# Designing a minibinder against RimI

The target is ribosomal protein S18 acetylase RimI from Salibacterium.

Target sequence: MNPVIRKAGTKDIPAIQTVAETSWTQTYETLIPSEVQRKFLDMAYSSAALSDKLASDVFLVAEYEGEPAAFANLHQSGQENELAAIYVHPSCYWMGLGTALMEKVKEEAGNKETIVVYLEVGNDRAERFYRKMGFREISVFTETLFGHTLQTMKMEYYPYHSLQP

Starting binder: DEFEEVRSSPAGKKVLRRLERIFFGPDFSRPPEQMSDAAKKLILEVFDKLPEGEEAFARWLREEARLQ

Predicted structure:
Amino acid sequence: MNPVIRKAGTKDIPAIQTVAETSWTQTYETLIPSEVQRKFLDMAYSSAALSDKLASDVFLVAEYEGEPAAFANLHQSGQENELAAIYVHPSCYWMGLGTALMEKVKEEAGNKETIVVYLEVGNDRAERFYRKMGFREISVFTETLFGHTLQTMKMEYYPYHSLQP
Amino acid sequence: DEFEEVRSSPAGKKVLRRLERIFFGPDFSRPPEQMSDAAKKLILEVFDKLPEGEEAFARWLREEARLQ
């Protein structure tokens, strides 16, 4: 199967919202009431928030059978390329969409540019995916947000280091 | 409005991006057992603030952004 990977436009906002909502609902279904989940998703993935991301970031969708079923958001700020998000609709987990998106993210970042990703220490599923995609751990650090202390892992993808003589 | 001003500011964007990392994580569906207790508590605290209204939530976000 060869999913279509392309840059997102504003017409894709409803599909992006669906992927985000479905992924988030599956994760938090037993922890957080759905109406409260929707309020946070409206804050972070509202049409206005997504319009800003589409205007400032490399934002990609993966189509399956003609419909967007996954997305990735590469935030480029100054000299950094951060993979801010990569999500696959739960019904499509087994179809290689995450891998196909990551390949396109690497192309859009530039063949000579590093990509960084941040994840919570202990998120084993995401860590395994990033290692499979060629990312490696650079550091673990503590950060505090709203009085809560978290451990965050920084991982980097280095397209050029394996090719140096 | 106040929420949109905070959301669009550089400092506010940094705080929201960090919240996105915790809530969404760059993964395909993180099992709840792979979330730290601190992450779960943060998520529940954010949800406690949302019912107070967007203006209260915006002030809470602004205060955190100032500390960063």
């Amino acid at each position: 199967m060869n999913p279509v990977i392309r840059k997102a436009g504003t017409k894709d906002i409803p599909a992006i919202q669906t992927v985000a909502e479905t992924s988030w609902t599956q994760t938090y279904e037993t922890l957080i009431p759905s109406e409260v989940q929707r309020k946070f998703l409206d804050m972070a993935y509202s049409s206005a928030a997504l319009s800003d991301k589409l205007a400032s970031d490399v934002f990609l969708v993966a189509e399956y059978e003609g419909e967007p079923a996954a997305f990735a958001n590469l935030h480029q700020s100054g000299q950094e390329n951060e993979l801010a998000a990569i999500y696959v609709h739960p019904s499509c987990y087994w179809m290689g969409l995450g891998t196909a998106l990551m390949e396109k993210v690497k192309e859009e970042a530039g063949n000579k540019e590093t990509i960084v990703v941040y994840l919570e220490v202990g998120n084993d599923r995401a860590e395994r995916f990033y290692r499979k995609m060629g990312f490696r751990e650079i550091s673990v650090f503590t950060e505090t947000l709203f009085g809560h202390t978290l451990q965050t892992m920084k991982m980097e993808y280095y397209p050029y280091h394996s090719l140096q003589p | 409005d106040e929420f949109e001003e905070v959301r669009s500011s550089p400092a506010g964007k940094k705080v929201l991006r960090r919240l996105e990392r915790i809530f969404f994580g760059p993964d395909f569906s993180r099992p709840p057992e792979q979330m730290s207790d601190a992450a779960k508590k943060l998520i529940l605290e954010v949800f406690d603030k949302l019912p107070e209204g967007e203006e209260a939530f915006a002030r809470w976000l602004r205060e955190e952004a100032r500390l960063q």

Every structure and binding outcome described here is a computed prediction, not a measurement.

## The helices and the central loop

Q: Step 1 makes the binder replacements p.Arg21Ile, p.Phe47Tyr and p.Leu50Ser. Arg21 forms a salt bridge with target Glu82 and rests on target Tyr118, while Phe47 and Leu50 share target Phe40, with Phe47 also reaching target Val36. How does the design fare?

A: The predicted effect is negative, so the starting design remains the incumbent, the best so far. No reliable pose emerges from which to read new contacts. Losing a charge pair and making a hydrophobic patch more polar are both plausible costs.

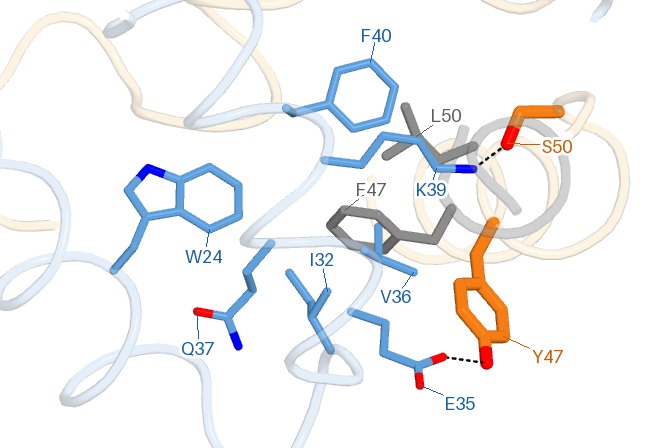
Replacements p.Phe47Tyr and p.Leu50Ser near target Val36 and Phe40, with old side chains in gray, new ones in orange and target residues in blue. These views use one predicted model apiece and draw its polar contacts as dashes; some don't hold up in repeat predictions, and the text doesn't count them.

Q: Step 2 is p.Phe28Tyr, in the binder's central loop. Phe28 lies against target Val88, Tyr93 and Phe129, with a backbone hydrogen bond to that tyrosine. What does an added hydroxyl do?

A: Its predicted effect is about neutral, and the incumbent stays. The new ring keeps target Val88 and Phe129 but leaves Tyr93, while binder Pro31 meets target Arg125. These changes may offset each other.

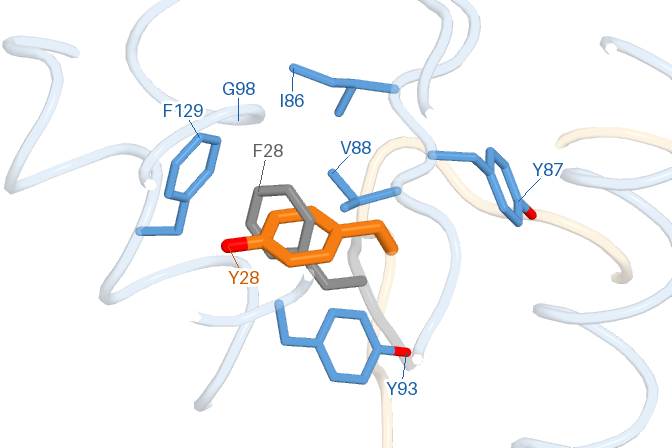
Replacement p.Phe28Tyr beside target Val88, Tyr93 and Phe129.

Q: Step 3 pairs p.Ser8Arg in helix 1 with p.Phe23Leu in helix 2. Ser8 has no stable partner, whereas Phe23 touches target Trp24 and Phe40 and makes backbone hydrogen bonds to target Trp24 and Tyr28. What follows?

A: The predicted effect is positive, and both replacements are carried forward. Arg8 forms a salt bridge with target Asp52, already the partner of binder Arg7. Leu23 only grazes target Tyr28. A second positive charge beside the aspartate may help, but its share cannot be separated from that of the leucine.

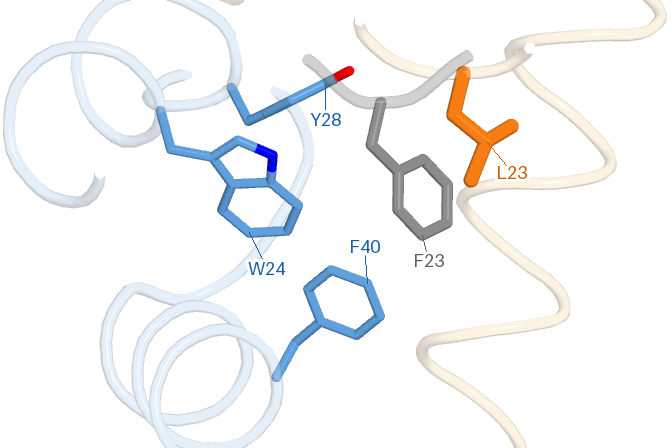
Replacement p.Phe23Leu with target Trp24, Tyr28 and Phe40.

Q: Step 4 combines p.Phe3Ala, p.Val15Leu and p.Leu50Lys, in helices 1, 2 and 3. The old residues sit against target Met43, Phe146 and Phe40, respectively. What is the result?

A: A strongly negative predicted effect leaves the incumbent in place. Ala3 has no lasting contact, Leu15 and Lys50 merely brush target Leu145 and Lys39, and binder Arg7 loses its salt bridge. Disturbing several hydrophobic contacts at once probably unseats the helices.

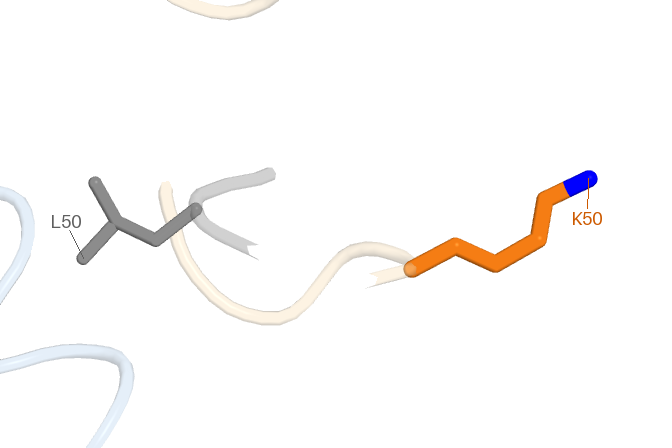
Replacement p.Leu50Lys, with the old binder overlaid on the new pose and no target residue near enough to draw.

Q: Step 5 tries p.Arg7Trp and p.Glu20Arg. Arg7 touches target Ala49 and pairs with target Asp52. Glu20, in helix 2, hydrogen-bonds to target Tyr45 and Tyr87 and pairs with target Lys53. How does the prediction move?

A: The predicted effect is negative, and neither is kept. Trp7 finds no steady partner, binder Arg8 also loses target Asp52, and Arg20 sits close to the positive charge of target Lys53. Lost salt bridges and new repulsion are the likely causes.

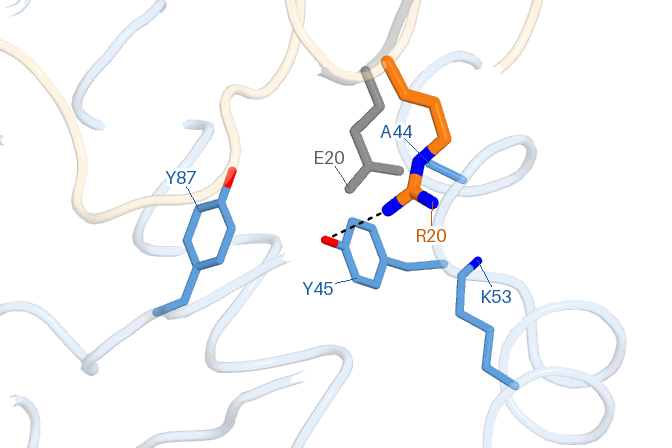
Replacement p.Glu20Arg near target Tyr45, Lys53 and Tyr87.

## Around target Trp24, Tyr28 and Tyr45

Q: Step 6 makes p.Met35Ala, at a loop position that leans on target Tyr28. What comes of shortening it?

A: The predicted effect is positive, giving a new incumbent. Ala35 hardly reaches target Glu120, but binder Pro32 now lies on target Tyr28 and binder Leu23 on target Trp24, although binder Ile43 leaves target Ile32. Removing the long side chain seems to give its neighbours room to settle.

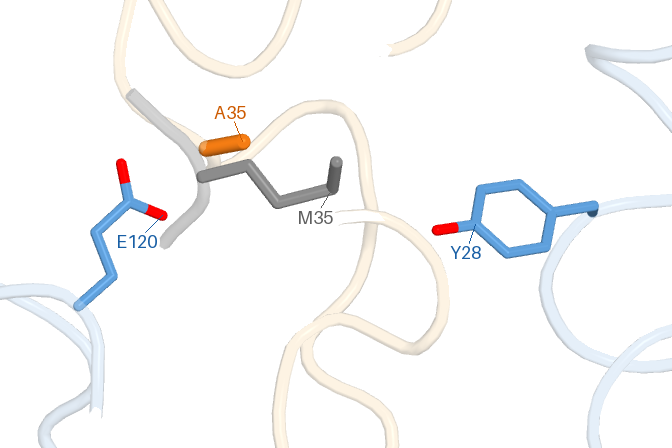
Replacement p.Met35Ala with target Tyr28 and Glu120.

Q: Step 7 introduces p.Arg7Ser, p.Glu20Asp and p.Ala39Leu. Arg7 still contacts target Ala49 and Asp52, and Glu20 target Tyr45, Lys53 and Tyr87. Ala39, in helix 3, skims target Glu120 and Leu150. What happens?

A: Together they have a strongly negative predicted effect and are dropped. Ser7 loses hold of the target, Asp20 keeps both tyrosine hydrogen bonds but not the salt bridge, and Leu39 presses on target Glu120. The missing charge pairs may be responsible, as may the added bulk beside an acidic residue.

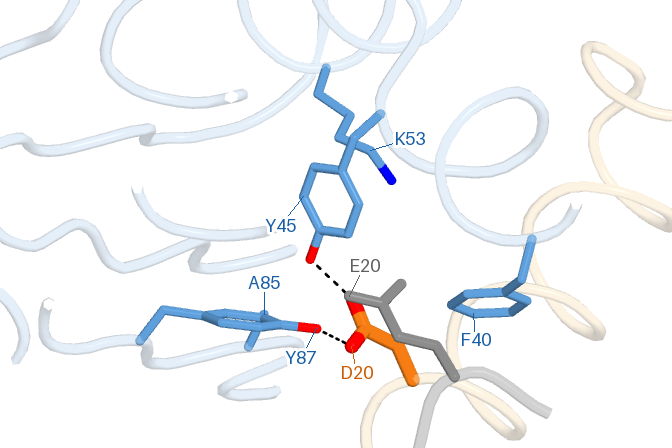
Replacement p.Glu20Asp among target Tyr45, Lys53 and Tyr87.

Q: Step 8 brings p.Glu20Ile, p.Ser29Ala and p.Phe47Tyr. Glu20 has the same partners, Ser29 lightly touches target Ser23, Thr27 and Tyr93, and Phe47 nestles against target Trp24, Ile32 and Val36. How does this set compare?

A: The incumbent holds, as the predicted effect is negative. Ile20 trades polar bonds for contact with target Phe40 and Ala44, Ala29 rests on target Tyr93, and Tyr47 lies against target Pro33 and Val36. The new packing apparently does not repay what the glutamate and phenylalanine supplied.

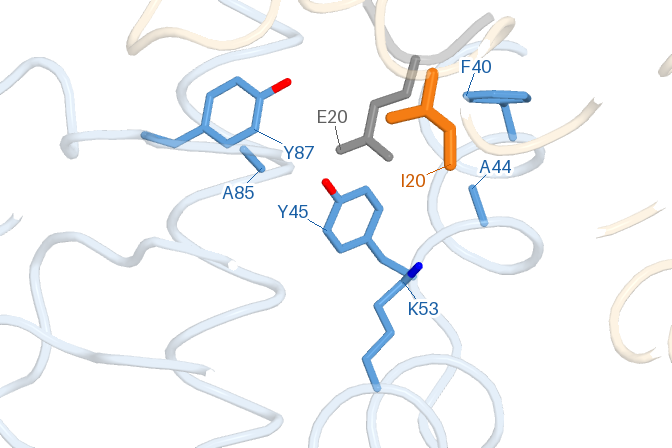
Replacement p.Glu20Ile near target Phe40, Ala44, Tyr45 and Lys53.

Q: Step 9 is p.Leu23Arg alone. Leu23 sits against target Trp24 and Phe40, with a backbone hydrogen bond to target Tyr28. What does a charge do here?

A: The predicted effect is strongly negative, and leucine stays. Arg23 makes only glancing contact with target Tyr28 and Asn123, and binder Glu20 and Phe24 both lose interactions with target Tyr87. This aromatic patch probably cannot compensate a charged group for shedding its water.

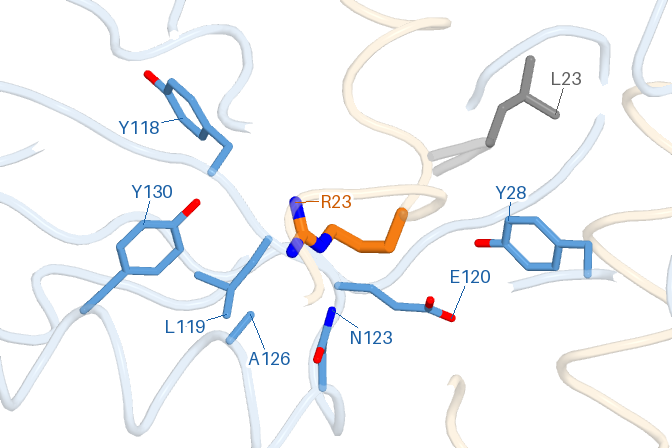
Replacement p.Leu23Arg near target Tyr28, Glu120 and Asn123, with the old binder overlaid on the new pose.

## The central loop along target Ile86 and Glu120

Q: Step 10 joins p.Phe3Leu, p.Pro26Ala and p.Asp27Phe. Phe3 covers target Met43. In the loop, Pro26 just reaches target Asn123 and Ala126, and Asp27 brushes target Ile86 and Tyr130. What changes?

A: The predicted effect is roughly neutral, so none is adopted. Leu3 keeps target Met43, and Ala26 meets target Ala126 and Tyr130. Phe27 makes a backbone hydrogen bond with target Ile86 and fits among target Ile86, Tyr87, Val88, Gly98 and Phe129. Helix 4 contacts with target Phe40 and Met43 disappear, perhaps cancelling the gain.

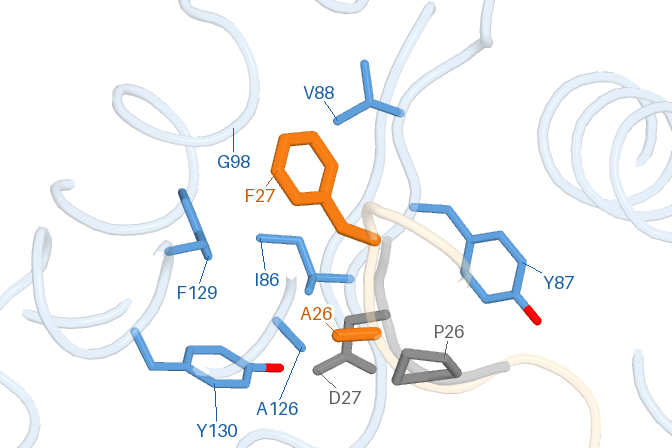
Replacements p.Asp27Phe and p.Pro26Ala with target Ile86, Val88, Phe129 and Tyr130.

Q: Step 11 couples p.Phe3Leu with p.Arg30Gln. Phe3 lies on target Met43, while loop residue Arg30 pairs with target Glu120 and touches target Asn123. How does this pair fare?

A: Its predicted effect is negative, and the incumbent stands. Leu3 again keeps target Met43, and the same helix 4 contacts vanish. Gln30 only skims target Thr27 and Asn123. The lost salt bridge is a reasonable suspect, though neither replacement is tested alone.

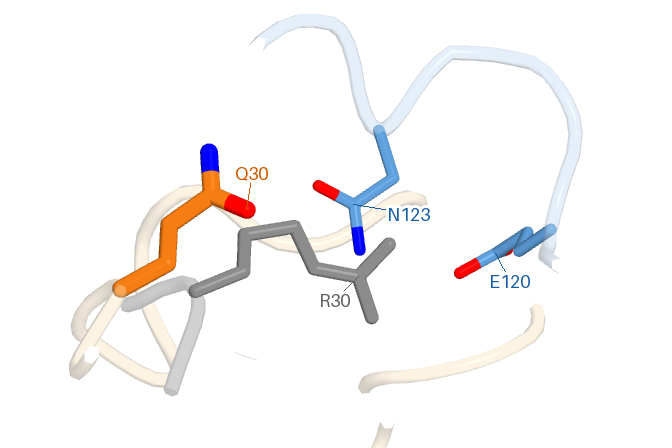
Replacement p.Arg30Gln beside target Glu120 and Asn123.

Q: Step 12, p.Asp27Glu, lengthens a side chain in faint contact with target Ile86 and Tyr130. Does the extra reach matter?

A: The predicted effect is essentially neutral, and Asp27 remains. Glu27 lies against target Ile86 and Val88. As in step 10, closer packing here appears to bring little net benefit.

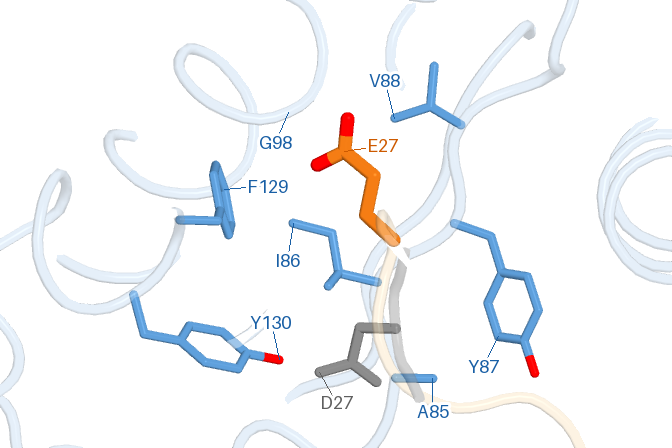
Replacement p.Asp27Glu with target Ile86, Val88 and Tyr130.

Q: Step 13 applies p.Gly25Tyr, p.Asp27Ser and p.Glu64Leu. Gly25 has no stable partner, and Asp27 grazes target Ile86 and Tyr130. Glu64, in helix 4, rests on target Leu145 and Phe146 and hydrogen-bonds to the latter's backbone. What is the outcome?

A: The set is discarded, with a strongly negative predicted effect. Tyr25 meets target Asn123, Ser27 makes only faint contacts, and Leu64 keeps target Phe146 without the hydrogen bond. Binder Phe3, Val15 and Arg18 also lose packing. A bulky residue replacing flexible glycine may distort the loop, and the missing bond may loosen helix 4.

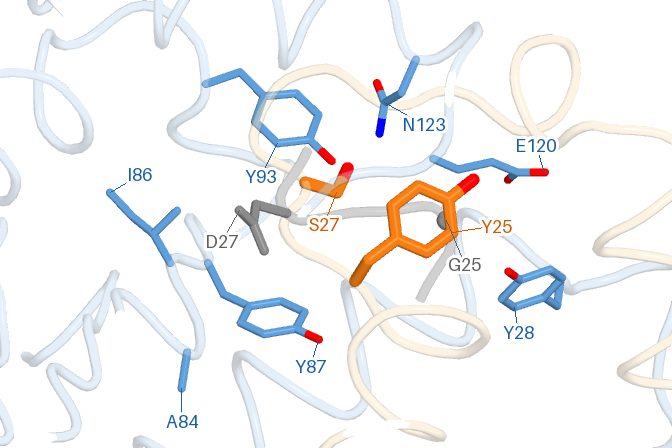
Replacements p.Asp27Ser and p.Gly25Tyr near target Ile86, Tyr87 and Asn123.

Q: Step 14 applies p.Pro26Thr, p.Phe28Gly and p.Ile43Thr. Pro26 skims target Asn123 and Ala126, Phe28 rests on target Phe129, and Ile43, in helix 3, brushes target Tyr28. Where does this lead?

A: The predicted effect is positive, and all three enter the incumbent. Thr26 bonds backbone to backbone with target Ile86 and also hydrogen-bonds to target Tyr130. Gly28 makes a backbone hydrogen bond to target Thr27, while Thr43 lightly touches target Tyr28 and Ile32. Replacing proline frees a backbone NH, and glycine permits unusual turns, so the loop may fit better, though no single replacement can be credited.

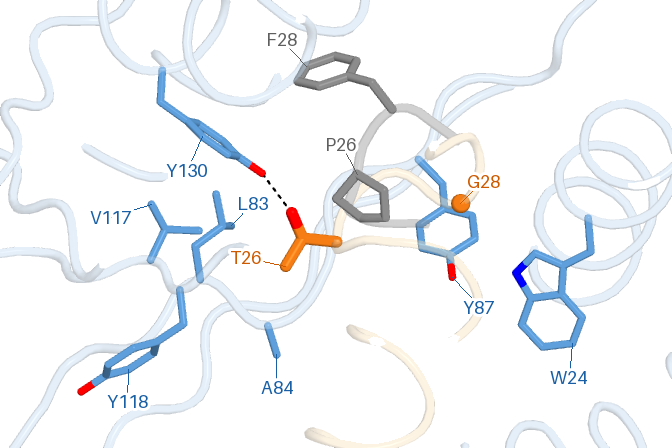
Replacements p.Pro26Thr and p.Phe28Gly near target Trp24, Tyr87 and Tyr130.

## The target ridge from Leu145 to Leu150

Q: Step 15 is p.Leu61Gln, in helix 4, where Leu61 has only slight contact with target Phe146. What does a polar side chain do?

A: The predicted effect is strongly negative, so Leu61 is retained. Gln61 has no steady target contact, and binder Leu16 takes over from binder Glu54 on target Met43. These small shifts do not explain so large a drop; the leucine may support the binder's own fold.

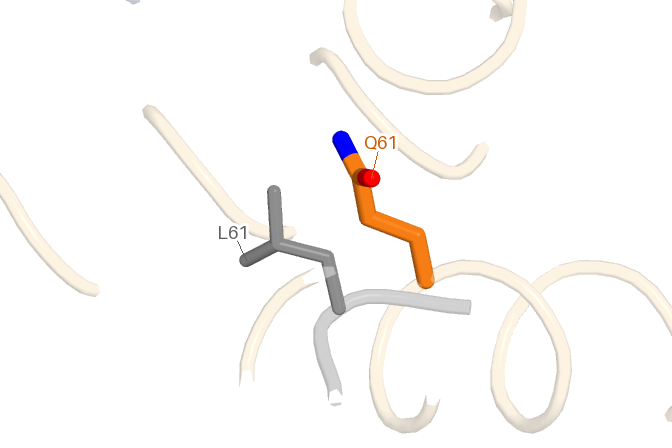
Replacement p.Leu61Gln, with the old binder superposed on the new pose and no target residue within drawing range.

Q: Step 16 makes p.Ile22Val in helix 2 and p.Lys41Arg in helix 3. Ile22 sits on target Leu150, and Lys41 grazes target His148. How do they compare with the incumbent?

A: With a roughly neutral predicted effect, neither is taken up. Val22 brushes target Leu145 and Leu150, Arg41 stays marginal, and binder Asp27 gains a salt bridge with target Arg125. Both replacements preserve side-chain character, which may explain the tolerance.

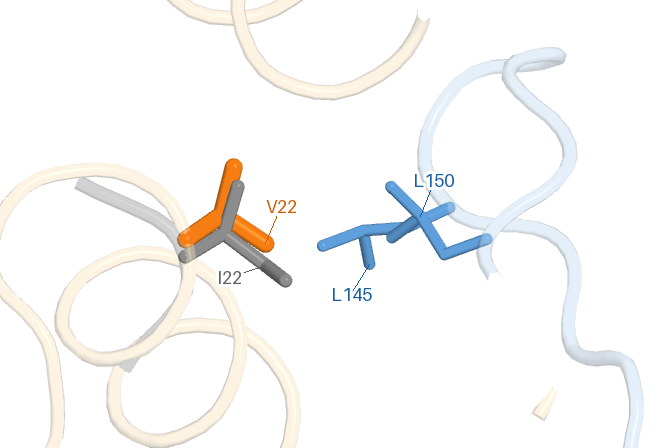
Replacement p.Ile22Val beside target Leu145 and Leu150.

## The whole interface

The best design is that of step 14, predicted to be far better than the start. It carries p.Ser8Arg, p.Phe23Leu, p.Pro26Thr, p.Phe28Gly, p.Met35Ala and p.Ile43Thr, and its interface is modelled with confidence.

Final binder: DEFEEVRRSPAGKKVLRRLERILFGTDGSRPPEQASDAAKKLTLEVFDKLPEGEEAFARWLREEARLQ

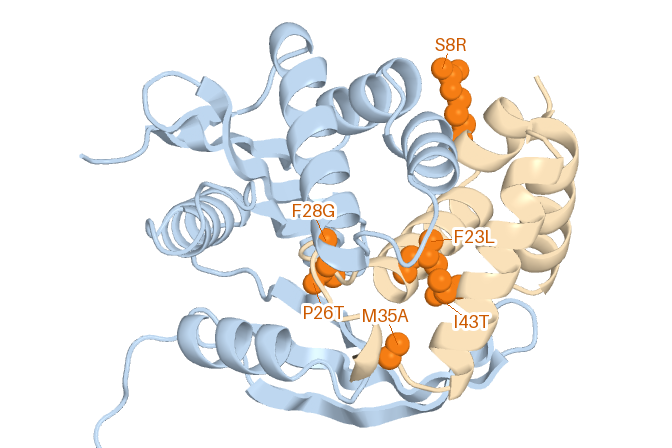
The final complex, with the target in pale blue, the binder in pale orange and side chains that differ from the start as orange spheres.

The predictions favor hydrophobic cover for two target surfaces. Binder Phe3, Leu23, Phe24, Phe47, Leu50 and Phe57 spread over the patch around target Trp24, Val36, Phe40 and Met43. Binder Val15, Leu19, Ile22, Leu42 and Trp60 line target Leu145, Phe146 and Leu150.

Around these, they favor matched polar partners, mostly on the evidence of combined replacements: arginines at binder positions 7 and 8 for target Asp52, glutamate at 20 for target Tyr45 and Tyr87, arginine at 30 for target Glu120, and glutamate at 64 for the backbone of target Phe146. In the binder's loop, they favor a small residue at 35 and the hydrogen-bonding combination of Thr26 and Gly28, while extra packing at 27 shows no clear gain.

They argue against arginine at binder position 23 and glutamine at 61 and, less directly, against bulk at 25, polar residues at 47 and 50, and removal of the charged partners of target Asp52 and Glu120.